A loop glycine, its backbone unshielded by any side chain, marked the binding site on the target, the XisI protein of Cyanobacteriota. The site also included aromatic and aliphatic strand residues and several charged loop residues. The binder was a nanobody.

Target sequence: MQTIFDKEHDHYQIVDLGWDKHRRIYNCVMHLDIKDGKIWIQRNQTDKLLADELVAMGVPKKDIVLGLQPVYAREYTGYGVA

Starting binder sequence: EVQLVESGGGVVQPGGSLRLSCAASGFTVSRAILYWYRQAAGIERELIASITTSGITTYVDSVKGRFTISRDNSENTMYLQMNSLRAEDTGLYYCAAFLYNLATGRLGMYWGQGTLVTVSS

A model of the two together, with the target as the first chain:
Amino acid sequence: MQTIFDKEHDHYQIVDLGWDKHRRIYNCVMHLDIKDGKIWIQRNQTDKLLADELVAMGVPKKDIVLGLQPVYAREYTGYGVA
Amino acid sequence: EVQLVESGGGVVQPGGSLRLSCAASGFTVSRAILYWYRQAAGIERELIASITTSGITTYVDSVKGRFTISRDNSENTMYLQMNSLRAEDTGLYYCAAFLYNLATGRLGMYWGQGTLVTVSS
């Protein structure tokens, strides 16, 4: 896995690269943005429930935004809307 | 390994000033997104200020113009300068860091123990 961090604009990705025999693996497994101090989860293809992990680490739910959900659905998740 | 230690809390009169410090070890503060949270009794922690790795600062409306977050990379320390303090600023103040830990290959949020700020006459 490779980390691709744009610190200037607060875009953070983890990318899985390699080969599975004859199949090229190239996949963004995680993408986070920081916006107004809040942690936006834009993509999470890891085995881990990243939002749950952040809450377990003490981050209030309102400071985590599920960016991978459409805006109209976010208010029903219990997480931040923006 | 990763540690954050707050200091500088205390009792201060309304209108007074206080500077909180957050000394970091186990990581370089320039590589983390750094936060100040506060918690009043019976309330969930509130994000009040943040500073990104590039130095972009954000404040909640209730502290804008009164509080200033900063960091000193040479001291590996973050600060919160609090001016024009009010009774409602009373609470336990936490520093926090969100970082990618290169040794573990994991993202994590790390917290200090908190320092108490009491604003009373």
């Amino acid at each position: 896995m490779q980390t691709i961090f744009d610190k200037e604009h607060d875009h953070y990705q983890i990318v899985d690269l390699g080969w599975d025999k004859h199949r090229r693996i190239y996949n963004c497994v995680m993408h986070l943005d920081i916006k107004d101090g809040k942690i936006w989860i834009q993509r999470n293809q890891t085995d881990k429930l990243l939002a749950d992990e952040l809450v377990a680490m003490g981050v209030p739910k309102k400071d985590i935004v599920l960016g991978l959900q459409p805006v109209y659905a976010r208010e029903y998740t219990g997480y931040g809307v923006a | 390994e990763v540690q954050l230690v707050e200091s500088g809390g205390g009792v201060v009169q309304p209108g007074g000033s206080l500077r909180l410090s957050c000394a970091a070890s186990g990581f370089t503060v320039s590589r983390a997104i750094l936060y100040w949270y506060r918690q009043a009794a019976g309330i969930e922690r509130e994000l009040i200020a943040s500073i990104t790795t590039s130095g972009i600062t954000t404040y909640v409306d209730s502290v804008k113009g009164r509080f200033t977050i900063s960091r000193d990379n040479s001291e590996n320390t973050m600060y919160l300068q609090m001016n024009s303090l009010r009774a409602e600023d009373t609470g336990l103040y936490y520093c926090a860091a969100f970082l990618y830990n290169l040794a573990t290959g994991r993202l994590g949020m790390y917290w200090g123990q908190g320092t108490l700020v009491t604003v009373s006459s």

All structures and effects on binding were computed rather than measured. Each variant was compared with its parent, the best design up to that point, and every swap was in the binder.

The first variant combined S50Y in CDR2 with M109I in CDR3. S50 had grazed that glycine, target G37, and M109 had rested on target M57 and V59. Predicted affinity for the target worsened greatly. No reliable pose emerged, so the cause was uncertain: tyrosine may have crowded the glycine loop, or branched isoleucine may have lacked methionine's reach.

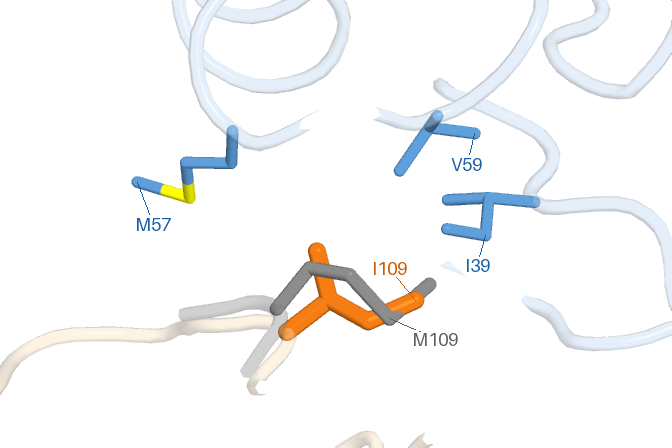
M109I is shown near target I39, M57 and V59, with the old side chain gray, the new one orange and target residues blue. The close-ups each come from a single predicted structure, whose polar contacts are dashed; the text goes by what most predictions agree on, which may be fewer bonds.

L102Y changed a CDR3 leucine that had no consistent contact with the target. This variant of the binder lost much of its predicted affinity. It could not be placed with confidence, and the parent's contacts did not explain the loss.

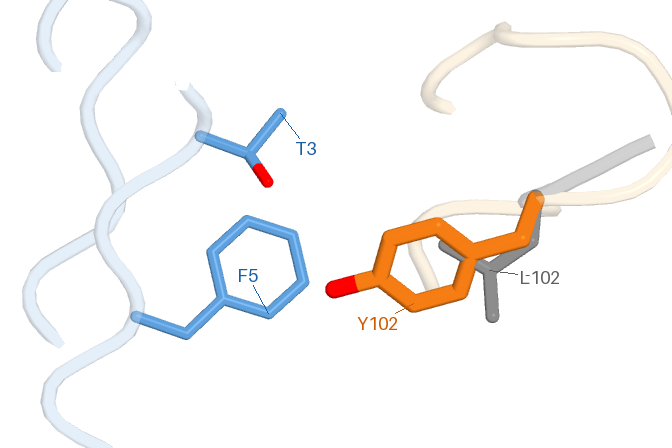
L102Y is shown with target T3 and F5.

Y35R, L107V and G108E came together. Y35, in CDR1, had hydrogen-bonded to the backbone of target G37, while in CDR3, L107 had lain against target M30 and L32 and G108 had brushed target M57. The modelled interaction was far weaker than the parent's, with no dependable pose. New charges near nonpolar surface and a shorter side chain at 107 were both plausible causes.

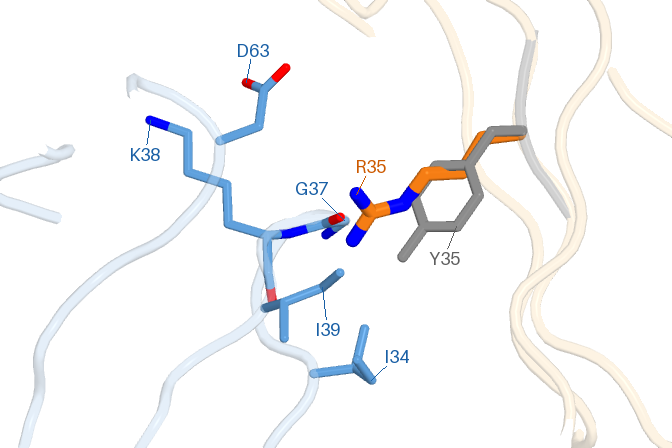
Y35R is overlaid on the parent's pose, near target I34, G37, K38 and D63.

The next swaps were T52L, T53I and Y100H. The CDR2 threonines had touched target D10 and K7, respectively, and Y100 in CDR3 had covered target T3, F5 and I14. Computed affinity fell sharply. The binding geometry was unresolved, but placing purely hydrophobic side chains beside charged target residues may have contributed.

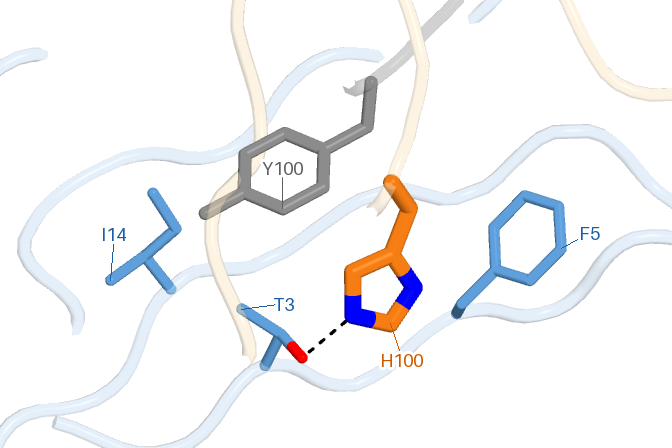
Y100H is shown with target T3, F5 and I14.

N101D was paired with M109L. N101 had made no lasting contact, whereas M109 had met target M57 and V59. The variant lost predicted affinity and had no trustworthy pose. Leucine may have fitted less well than flexible methionine, although the added negative charge could equally have been responsible.

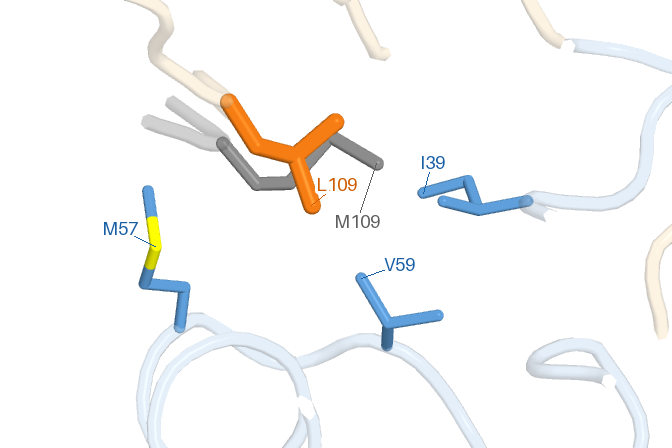
M109L is shown with target I39, M57 and V59.

M109L was then combined with T52R, altering the same methionine and the threonine beside target D10. The predicted interaction lost much of its strength against the parent. Arginine could in principle pair with that aspartate, but no reliable pose supported this, and the effects of the two swaps could not be separated.

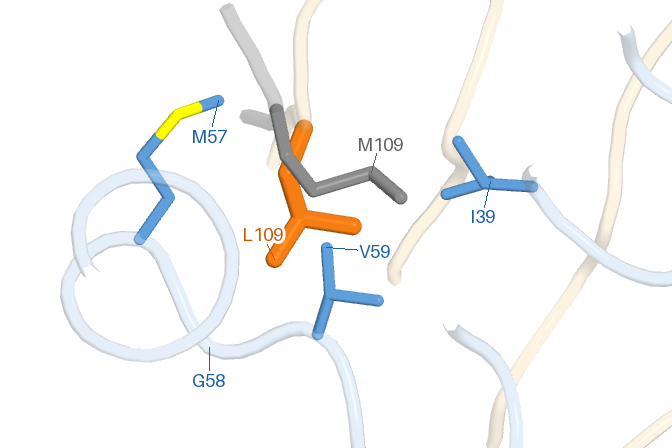
M109L is shown among target I39, M57, G58 and V59.

R31S in CDR1 was tried with L102Y; neither original residue had touched the target consistently. Predicted affinity improved, and this variant replaced the starting design as the parent. Y102 now leaned on target T3, while S31 still had no stable partner. Because L102Y alone had fared badly, R31S made the difference in this pairing. Removing a long, charged side chain perhaps helped the loops settle, though the contacts did not show how.

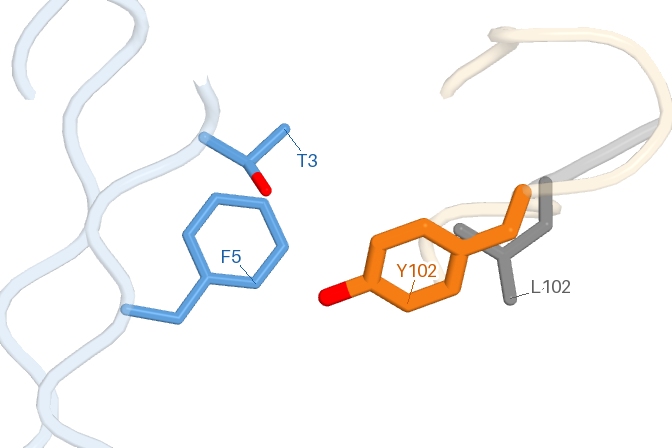
L102Y is shown beside target T3 and F5.

Y35F and S54G were made on this parent. Y35 had supplied the hydrogen bond to target G37, and S54 had skimmed target K7 and E8. The binder lost affinity in the prediction. F35 stayed against target G37 without that bond, and G54 only grazed target K7. Binder T52 and T53 gained hydrogen bonds to target D10 and Y12, but binder Y37 and F98 lost their packing with target D63 and I34, respectively. The missing hydroxyl at 35 or a more flexible CDR2 may have outweighed the gains.

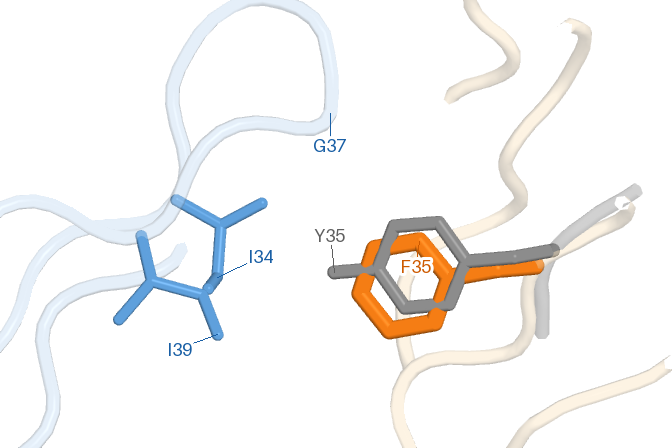
Y35F is shown with target I34, G37 and I39.

Another variant carried Y35R, S50R and T53A. Y35 had bonded to target G37, S50 had lightly touched it, and T53 had brushed target K7 and Y12. The modelled interaction weakened greatly relative to the parent, and no pose was convincing. Two long, positive side chains may have been hard to accommodate against a target loop that already carried K38.

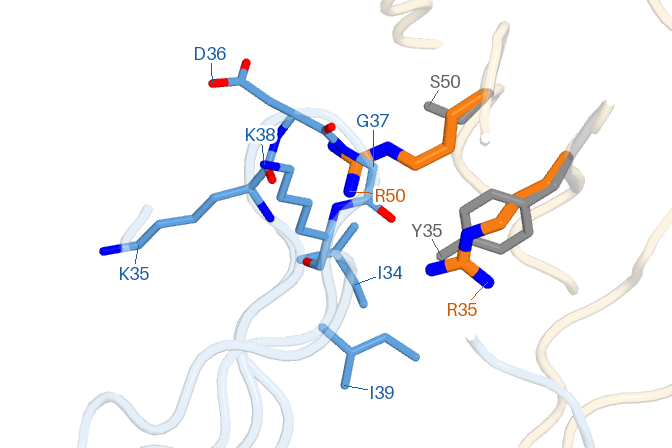
Y35R and S50R are overlaid on the parent's pose, beside target residues I34 through I39.

F98L and Y102K both altered CDR3. F98 had sat among target L32, I34, I39 and L54, and Y102 against target T3. Expected affinity for the target worsened. L98 retained only target I39, K102 found no regular partner, and binder L107 lost target M30. Leucine probably filled the hydrophobic patch less completely than the ring, although its effect was not separated from the lysine's.

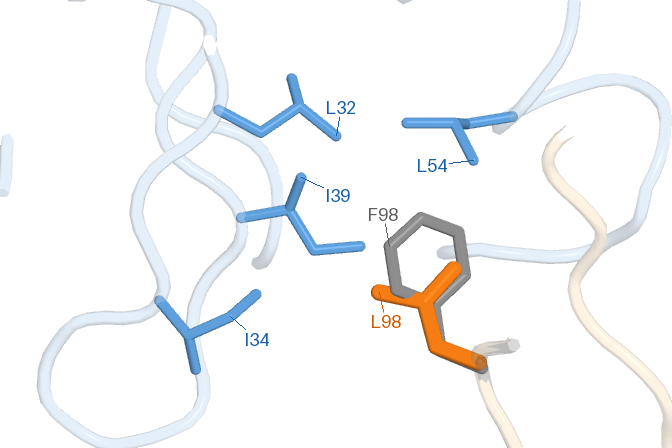
F98L is shown with target L32, I34, I39 and L54.

S54N and L107D replaced the serine at the edge of target K7 and E8 and the leucine on target M30 and L32. This variant suffered a large loss of predicted affinity and could not be positioned reliably. A likely reason was the cost of stripping water from aspartate against nonpolar side chains, though S54N may have contributed.

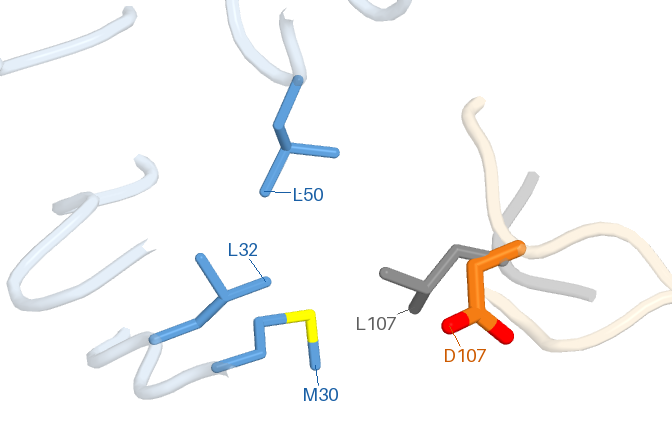
L107D is overlaid on the parent's pose, near target M30, L32 and L50.

T53D was combined with L107Y. T53 had made glancing contact with target K7 and Y12, and L107 had covered target M30 and L32. The computed interaction lost strength against the parent. Y107 kept the leucine's partners and added target F5, while D53 lay against target K7 and hydrogen-bonded to target Y12. However, D53 also sat close to target D10, so repulsion between like charges may have outweighed the added contacts.

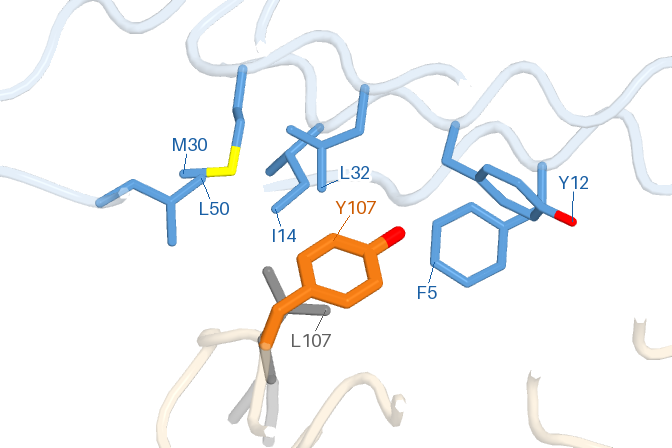
L107Y is shown with target F5, Y12, I14, M30, L32 and L50.

T58H was tested together with F98L and Y102K. T58, in CDR2, had touched target D36, F98 had occupied the hydrophobic patch, and Y102 had met target T3. Predicted affinity declined. H58 stayed on target D36 and added a hydrogen bond to its backbone, but L98 again kept only target I39 and K102 was disengaged. The new bond apparently could not repay the loss of aromatic packing.

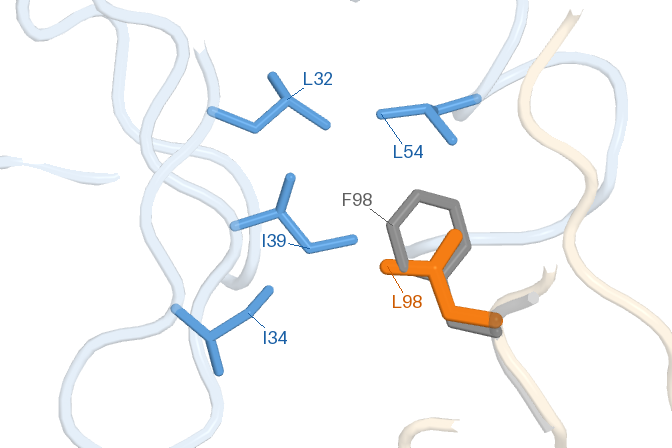
F98L is shown against target L32, I34, I39 and L54.

Y100V alone replaced the ring that had spanned target T3, F5 and I14. The variant gained predicted affinity and became the parent. V100 touched only target F5, but hydrogen bonds appeared elsewhere: from the backbone of binder R45 to target K62, and from binder T53 and S54 to the backbones of target K7 and E8. Binder I33, F98 and L107 lost contact with target Y12, L32 and M30, respectively. These scattered changes suggested that a smaller side chain let the binder seat differently, trading some packing for polar contacts.

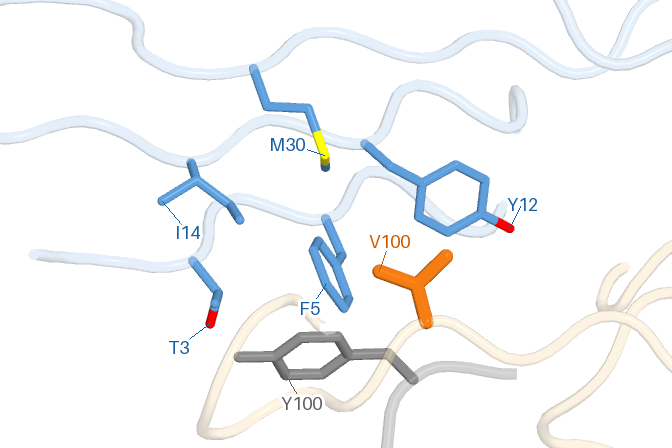
Y100V is shown with target T3, F5, Y12, I14 and M30.

I33H, Y35F and V100T followed. I33, in CDR1, had rested on target I34, Y35 had bonded to target G37, and V100 had touched target F5. The modelled interaction gained strength over the parent, and all three swaps were carried forward. H33 kept target I34 and hydrogen-bonded to target D10, F35 lay against target I34 and G37, and T100 reached target F5 and Y12. The backbone of binder S31 bonded to target K7, and binder F98 and Y102 picked up target Y12 and T3, while binder Y37 and L47 let go of target D63. Histidine plausibly suited the boundary between acidic and nonpolar surface, but no swap was isolated. Y35F had earlier been part of a losing pair, so its value may have depended on its neighbours.

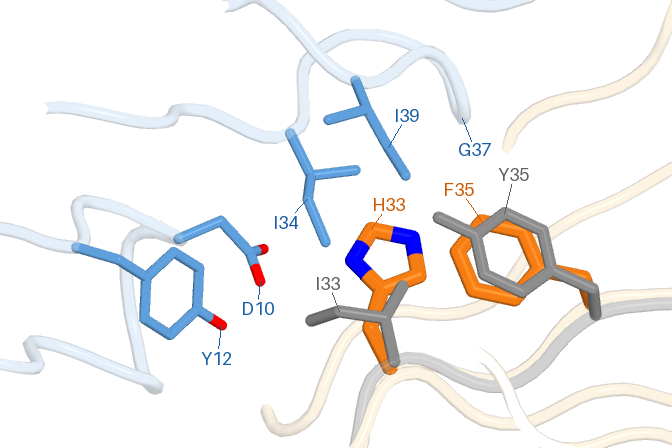
I33H and Y35F are shown with target D10, Y12, I34, G37 and I39.

S31F and L107D were introduced into that parent, where the S31 backbone had bonded to target K7 and L107 had lain on target F5 and L32. Predicted affinity dropped steeply, and the parent was retained. No dependable pose was found. Aspartate again seemed ill suited to a nonpolar surface, although the added bulk at 31 could also have interfered.

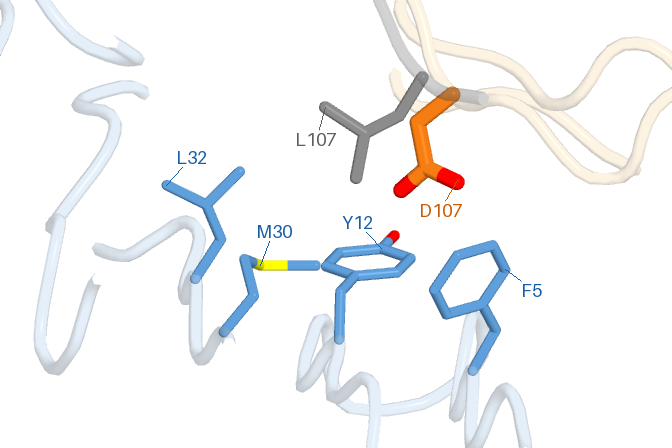
L107D is overlaid on the parent's pose, near target F5, Y12, M30 and L32.

The best design overall carried R31S, I33H, Y35F, Y100T and L102Y, and its predicted binding was far better than that of the starting design.

Final binder sequence: EVQLVESGGGVVQPGGSLRLSCAASGFTVSSAHLFWYRQAAGIERELIASITTSGITTYVDSVKGRFTISRDNSENTMYLQMNSLRAEDTGLYYCAAFLTNYATGRLGMYWGQGTLVTVSS

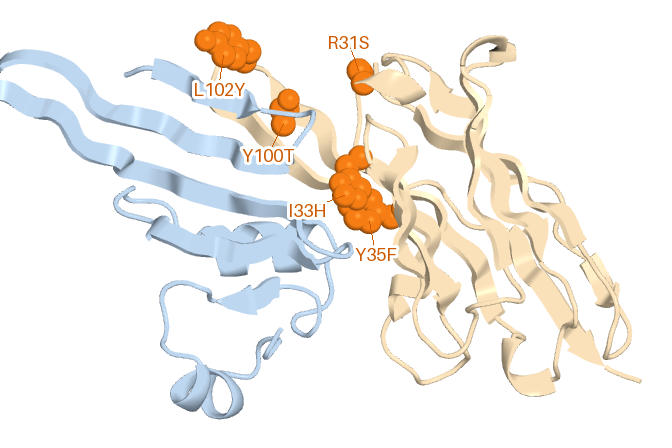
The whole final complex is shown with the target pale blue, the binder pale orange and the side chains that differ from the start as orange spheres.

The predictions favored a binder whose CDR3 laid nonpolar side chains on the target: an aromatic F98 on target Y12, I34 and I39, L107 on target F5 and L32, and a flexible M109 on target V59. Every variant that altered one of these three fared worse, although each also carried other swaps. A small side chain, valine or threonine, was favored at binder position 100 beside target F5, and tyrosine at 102 against target T3 was favored when serine occupied 31.

Around this core, the favored design placed H33 between target D10 and I34 and an aromatic ring at 35 against target G37. It held target K7 through hydrogen bonds from binder T53 and the S31 backbone. The unchanged binder framework also took part, with Y37 and E44 on target P60 and W111 along target M57 to V59. With the caveat that these swaps were tested only in combinations, the predictions argued against arginine facing the glycine loop, aspartate at binder position 107, a negative charge near target D10, and a smaller side chain at binder position 98.